# Minibinder design review: translation initiation factor IF-1

The target is IF-1 from Actinomycetes, a small protein that helps bacterial ribosomes begin translation. The site is a surface of strands and adjoining loops, approached by a 91-residue helical binder.

Target sequence: MAKEGAIEVEGRIIEPLPNAMFRVELDNGHKVLAHISGKMRQHYIRILPEDRVVVELSPYDLTRGRIVYRYK

Starting binder sequence: DEEEEEEKQRVIREIDVIIRRLSEYMSKENRQILEEIKSLVKEGKLSEEILEEIKEFLREIIKGILQGKFDEEKMNRRLKKVLEKILRDAQ

In silico complex, binder last:
Amino acid sequence: MAKEGAIEVEGRIIEPLPNAMFRVELDNGHKVLAHISGKMRQHYIRILPEDRVVVELSPYDLTRGRIVYRYK
Amino acid sequence: DEEEEEEKQRVIREIDVIIRRLSEYMSKENRQILEEIKSLVKEGKLSEEILEEIKEFLREIIKGILQGKFDEEKMNRRLKKVLEKILRDAQ
């Protein structure tokens, strides 16, 4: 639920980055840095370039987020 | 009171983030409306209910911009709606 300070938006994975981060391009072209969620890590979800994902952002910092879902 | 002031500061902070990070996706007119909303929130006596409603509109604006789903006319209508509500509440 996004109303408690989080905003969920869709994007695509551009590239992996150091320290288990990923560059994600959101649907309007805005780029963010994101890590995978602990839940996705627990389920061994692999993230590859061009994957479609949902990123959770704080309305107080739109430059960094958390990947919470990967479309198949 | 302190709770009302904290809610004002959260709204002001969200507006500041939009201006700082998303203004390149907004027309000059829409940026000016957002600045006016910020000024009125800082000056006005607004109910907690209206402040929460403004926060929800701001998050819808952020999401719409980032998902590429707003044209300028739709954003203008949404911003003017928020401004109108503030003006009615602030008296």

Initially, the binder's first helix lies against target P59, Y60, L62 and T63. Its third helix covers target G5, I7, V9, L26, H30 and L62, and hydrogen-bonds to the loop at D27 and N28.

Every structure and outcome here comes from computational prediction, and none has been measured. All changes are to the binder. Each candidate is built on the working design, the best so far, and replaces it only if predicted to bind better.

## 1. R13Y, E14D, I62V

Flagging R13Y, E14D and I62V: the prediction is far looser binding than the starting design. No reliable complex emerges. Binder R13 and E14 originally lean on target Y60, while binder I62 touches target I7 and L62. Shortening two of these side chains may leave gaps, but the three effects cannot be separated.

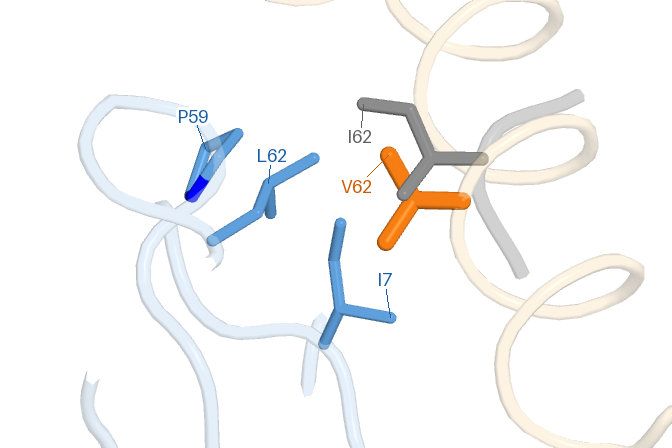
I62V overlaid on the earlier pose near target I7, P59 and L62, with the old side chain gray, the new one orange and target residues blue. In every panel, a dashed line is a polar contact in that particular model; some don't hold up in repeat predictions, and the text doesn't count them.

## 2. R59Q

Next is R59Q, whose predicted outcome is a loss of affinity. Glutamine at this third-helix position still rests against target G5 and I7, so the contacts alone do not explain the decline. Arginine's reach or positive charge may matter, perhaps because the acidic target E4 lies nearby.

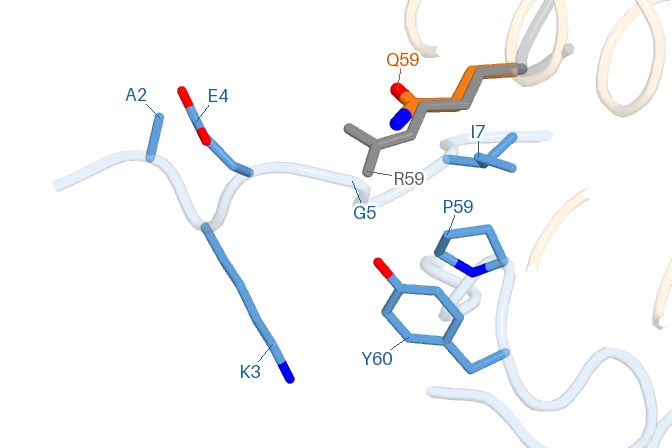
R59Q beside target E4, G5 and I7.

## 3. R13M, E14D, R21A, L66A

Predicted affinity for the R13M, E14D, R21A and L66A candidate goes down sharply. The model cannot place it with confidence. Binder L66 normally fits against target V9, L26 and H30, a surface alanine is probably too small to cover. The other changes disturb the first helix beside target P59, Y60 and T63, so the cause may be shared.

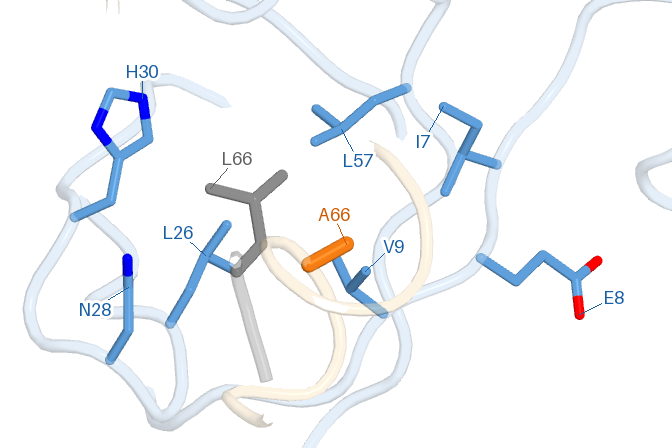
L66A overlaid on the earlier pose near target V9, L26 and H30.

## 4. R21I, Y25H, I65M

Consider R21I, Y25H and I65M, which together are predicted to worsen binding greatly. Binder position 21 trades target T63 for L62, and M65 keeps the backbone hydrogen bond to target N28. In the binder's loop, H25 only grazes N28, where tyrosine sits snugly. The smaller ring is a plausible cause, though untested alone.

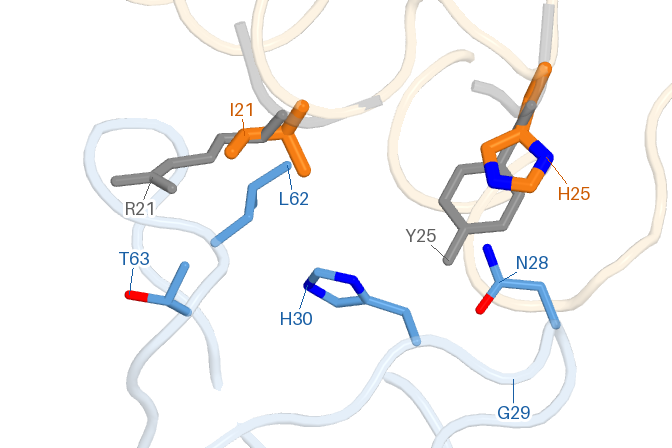
R21I and Y25H near target N28, H30, L62 and T63.

## 5. E14M

With E14M applied, binding to the target is predicted to be enhanced. Methionine gives up glutamate's hydrogen bond to target Y60 but stays against both P59 and Y60. A proline and an aromatic ring offer a largely nonpolar surface, which probably suits a flexible hydrophobic side chain better than a carboxylate that is costly to strip of water.

This candidate becomes the working design. In its model, binder R59 also hydrogen-bonds to the backbone of target G5.

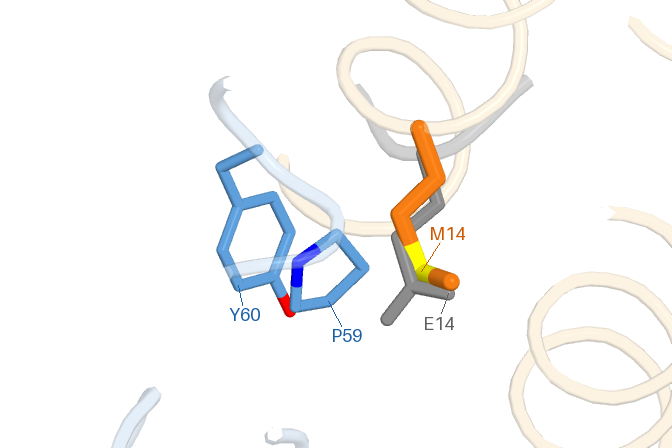
E14M against target P59 and Y60.

## 6. R10H

When R10H is introduced, the modelled complex is about as tight as before. Histidine takes over arginine's contact with target Y60, suggesting some tolerance at this first-helix position. The hydrogen bond from binder R59 to target G5 disappears without evident net cost. The change is not kept.

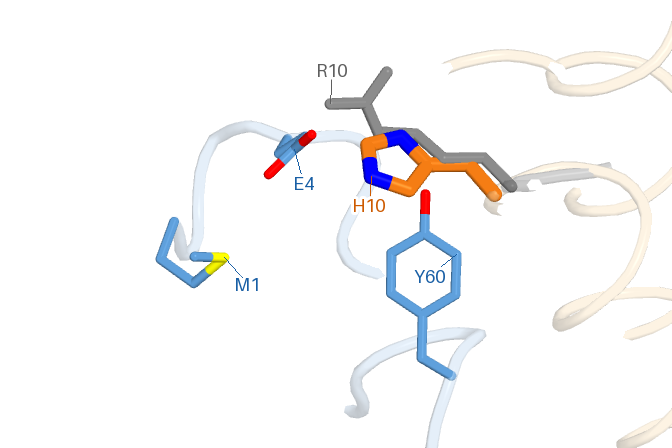
R10H near target M1, E4 and Y60.

## 7. R10L, V17T, R21K, I62L

Flagging R10L, V17T, R21K and I62L: binding is expected to be looser than in the working design. Binder L10 still meets target Y60, but T17 loses it, and K21 only brushes target L62 and T63. On the third helix, the new leucine and neighboring K63 both lose target I7. Thinner packing on both helices probably explains the decline.

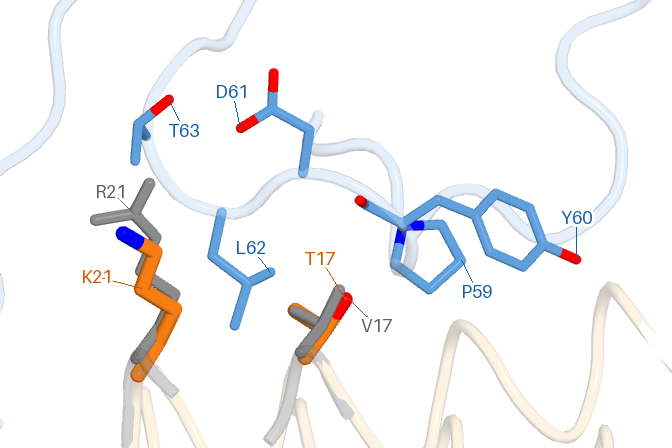
V17T and R21K near target Y60, L62 and T63.

## 8. R21A, Y25S, L66E

For R21A, Y25S and L66E, the predicted outcome is a large loss of affinity. No dependable pose is found. Alanine and serine remove most of the side chains that reach target T63 and N28. Glutamate would bring a charge against the hydrophobic target V9 and L26, a likely penalty, although it is not isolated here.

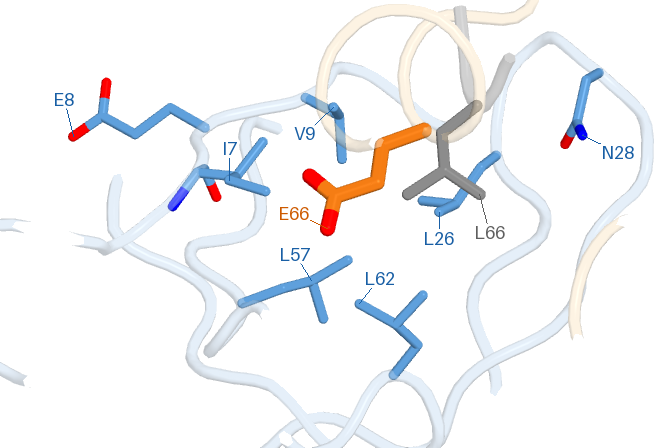
L66E overlaid on the earlier pose near target V9, L26 and N28.

## 9. R10M, L22V, R59H, I62W

Predicted affinity for the R10M, L22V, R59H and I62W candidate falls steeply. Its placement on the target is uncertain. Tryptophan may be too bulky for the space that binder I62 fills among target I7, P59 and L62. Valine at 22 and histidine at 59 also shorten the reach toward target L62 and G5, respectively, leaving several suspects.

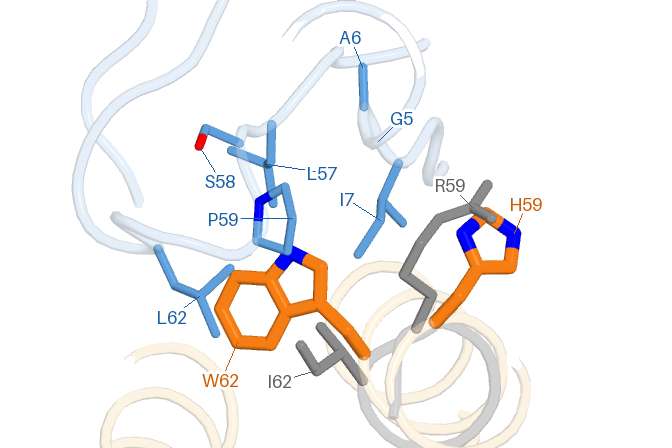
I62W and R59H overlaid on the earlier pose near target G5, I7, P59 and L62.

## 10. R59E

Consider R59E, which is predicted to weaken binding severely. This one change leaves the model without a credible pose. Glutamate cannot donate arginine's hydrogen bond to the target G5 backbone, but candidate 6 suggests that bond is dispensable. Charge is the likelier explanation: neutral glutamine lowers predicted affinity, and a negative side chain near target E4 does greater damage.

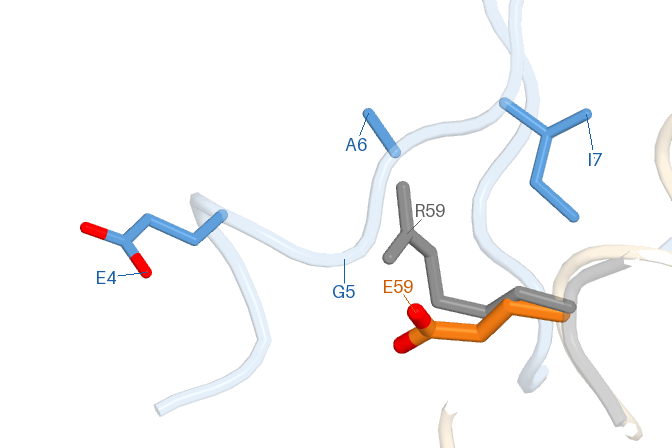
R59E overlaid on the earlier pose near target E4, G5 and I7.

## 11. I62M

With I62M applied, binding is expected to be greatly reduced. No convincing complex forms in the model, even though methionine is hydrophobic too. Binder I62 nestles among target I7, P59 and L62, and its compact, branched shape probably fits in a way that a longer, flexible chain cannot. This agrees with the earlier valine, leucine and tryptophan candidates, though each carries other changes.

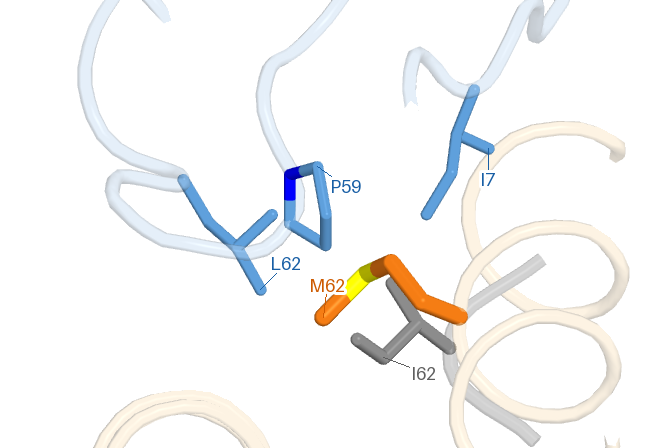
I62M overlaid on the earlier pose near target I7, P59 and L62.

## 12. L22I, K55L, I62S, L66G

When L22I, K55L, I62S and L66G are introduced, the predicted complex is much weaker. Its geometry is unresolved. Serine and glycine strip away the binder's nonpolar cover for target I7, V9 and L26, and glycine may also destabilize the third helix. These seem likelier causes than reshaping binder L22 beside target L62, or replacing K55, which hardly reaches target Y60.

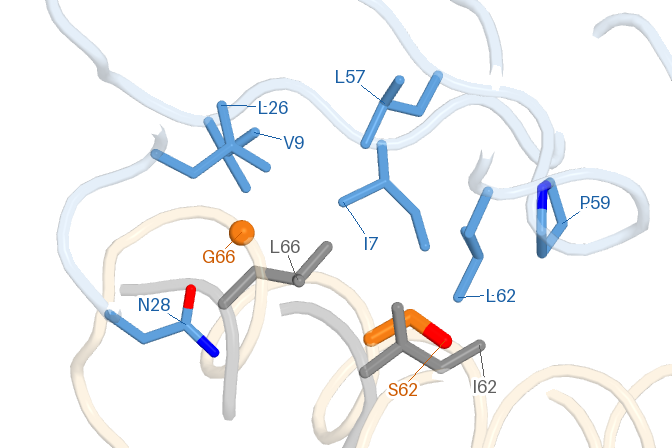
L66G and I62S overlaid on the earlier pose near target I7, V9, L26 and L62.

## 13. R13K, M14E, R59E

Flagging R13K, M14E and R59E: the model expects far looser binding than in the working design. It offers no trustworthy pose. M14E undoes the favorable change beside target P59 and Y60, and R59E alone is already enough for a large predicted loss. Little can therefore be learned about lysine replacing binder R13 against target Y60.

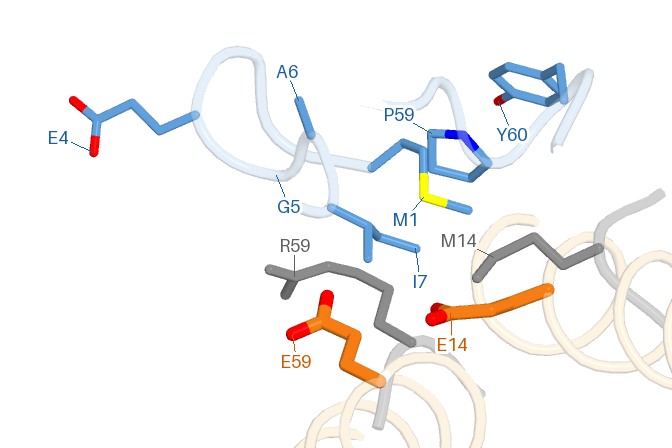
M14E and R59E near target E4, G5, P59 and Y60.

## 14. V17A, E56D, Q67S

For V17A, E56D and Q67S, the predicted outcome is a gain of affinity. Binder A17 still touches target Y60 and L62 despite its smaller size. D56 forms a salt bridge with target K3, whereas E56 has no lasting contact. S67 gives up glutamine's contact with target V9 and just skims D27 and N28.

Elsewhere, binder L22 gains target H30, while R59 loses its hydrogen bond to target G5. The salt bridge or a subtle reseating of the helices could account for the gain, but no change is tested alone. All three enter the working design.

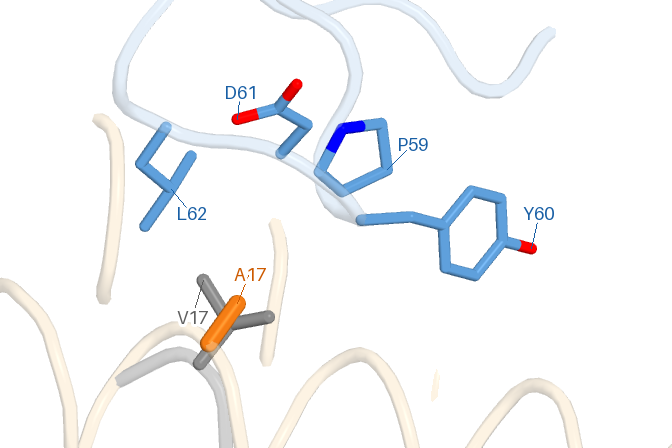
V17A beside target Y60 and L62.

## 15. R13E, M14A, Y25L

Predicted affinity for the R13E, M14A and Y25L candidate drops a long way. The binder has no well-defined position on the target. Alanine removes most of the side chain covering target P59 and Y60, glutamate reverses the charge beside Y60, and leucine replaces the ring lying against target N28 and H30. Any of these could contribute.

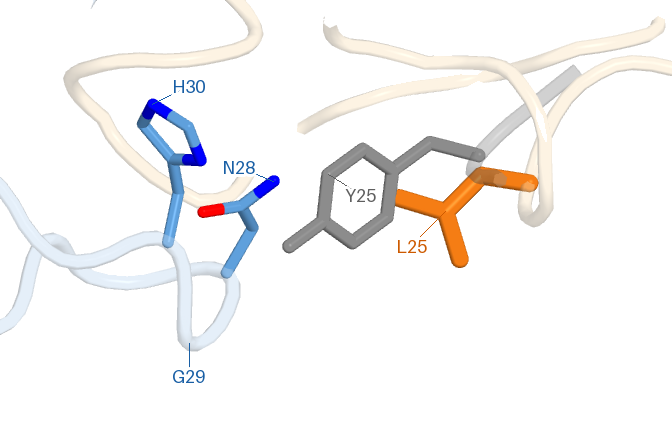
Y25L overlaid on the earlier pose near target N28, G29 and H30.

## 16. E7A, R10Q, R21V, K42E

Consider E7A, R10Q, R21V and K42E, which together are predicted to improve binding. Binder Q10 keeps target Y60, and V21 keeps target L62 and T63. Binder positions 7 and 42 have no persistent target contact before or after.

With the same partners on both sides, the contacts do not explain the gain. Valine may cover the leucine and threonine with less flexibility to lose than arginine, or the more negative overall charge may help. All four changes are carried forward.

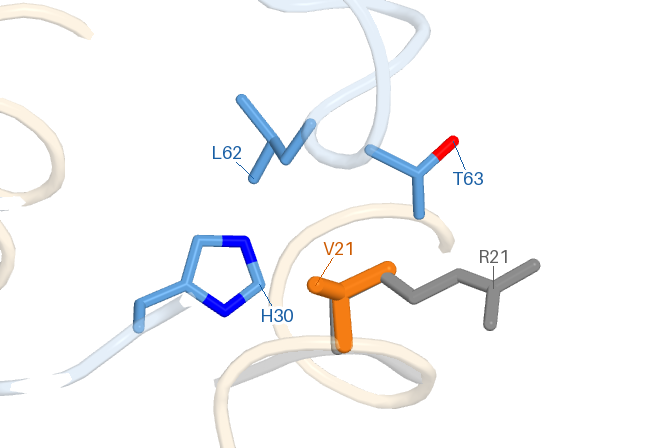
R21V near target H30, L62 and T63.

## 17. V21T, L22M, Y25N, L66R

With V21T, L22M, Y25N and L66R applied, predicted binding is drastically reduced. The model settles on no reliable arrangement. Arginine would put a long, charged side chain against target V9 and L26, echoing the glutamate candidate. The other three changes alter the binder's packing on target N28, H30, L62 and T63, so arginine cannot take all the blame.

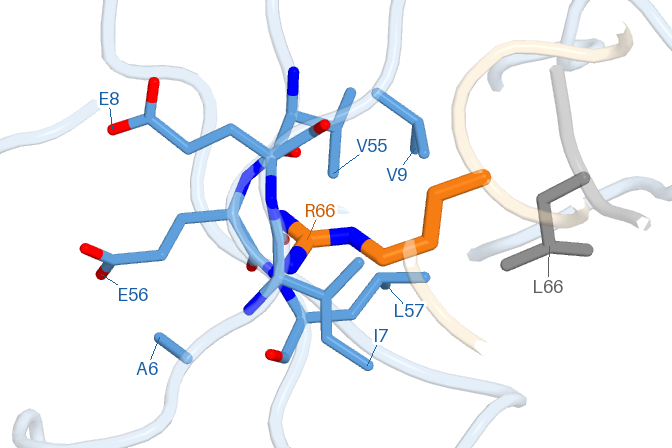
L66R overlaid on the earlier pose near target I7, V9 and L57.

## 18. D16N

When D16N is introduced, the modelled complex is essentially no tighter or weaker. Neither aspartate nor asparagine at this first-helix position holds a contact with the target, which probably explains why removing the charge matters little. The working design keeps D16.

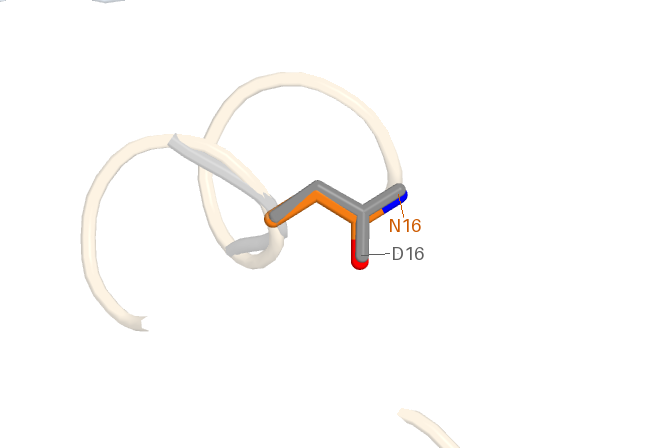
D16N, with no target residue close enough to be drawn.

## The resulting design

The best design is candidate 16, which carries E7A, R10Q, E14M, V17A, R21V, K42E, E56D and Q67S. It is predicted to bind far better than the start, and its interface is modelled with confidence.

Final binder sequence: DEEEEEAKQQVIRMIDAIIRVLSEYMSKENRQILEEIKSLVEEGKLSEEILEEIKDFLREIIKGILSGKFDEEKMNRRLKKVLEKILRDAQ

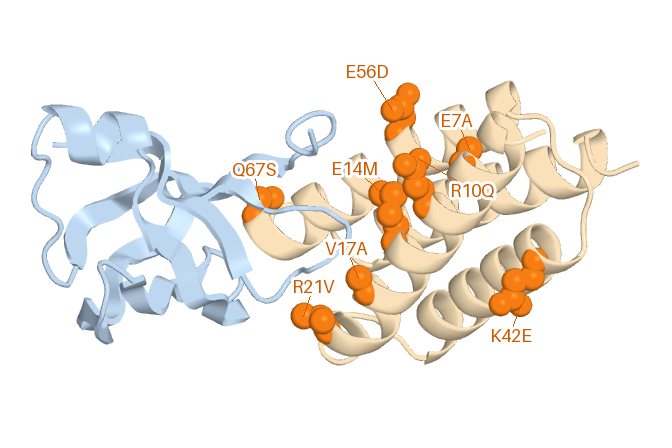
The final complex, with the target pale blue, the binder pale orange and the changed side chains as orange spheres.

## What this target wants

The predictions favor nonpolar cover for the target loop running from P59 to T63. Methionine at binder position 14, against P59 and Y60, is the only improvement isolated by a single change. Small A17 and compact V21 fit alongside it, though both arrive with other changes. Binder R13 stays on target Y60, while position 10 accepts arginine, histidine or glutamine.

On the third helix, the predictions favor isoleucine at 62, among target I7, P59 and L62, and arginine at 59, beside target G5 and I7. Leucine at 66 covers target V9, L26 and H30, while the backbone of binder I65 and L66 hydrogen-bonds to target N28. Binder L22 and Y25 complete the packing around target H30. Every candidate that replaces L22, Y25 or L66 fares much worse in the model, although always with other changes present.

The clearest things to avoid are an acid at binder position 59 and methionine at 62, with small or charged residues at 66 also suspect. Individual side-chain hydrogen bonds appear more expendable, and the salt bridge from binder D56 to target K3 is not among the final interface contacts. Overall, the predictions favor closely fitted hydrophobic side chains, with a positive charge kept beside the target's N-terminal segment.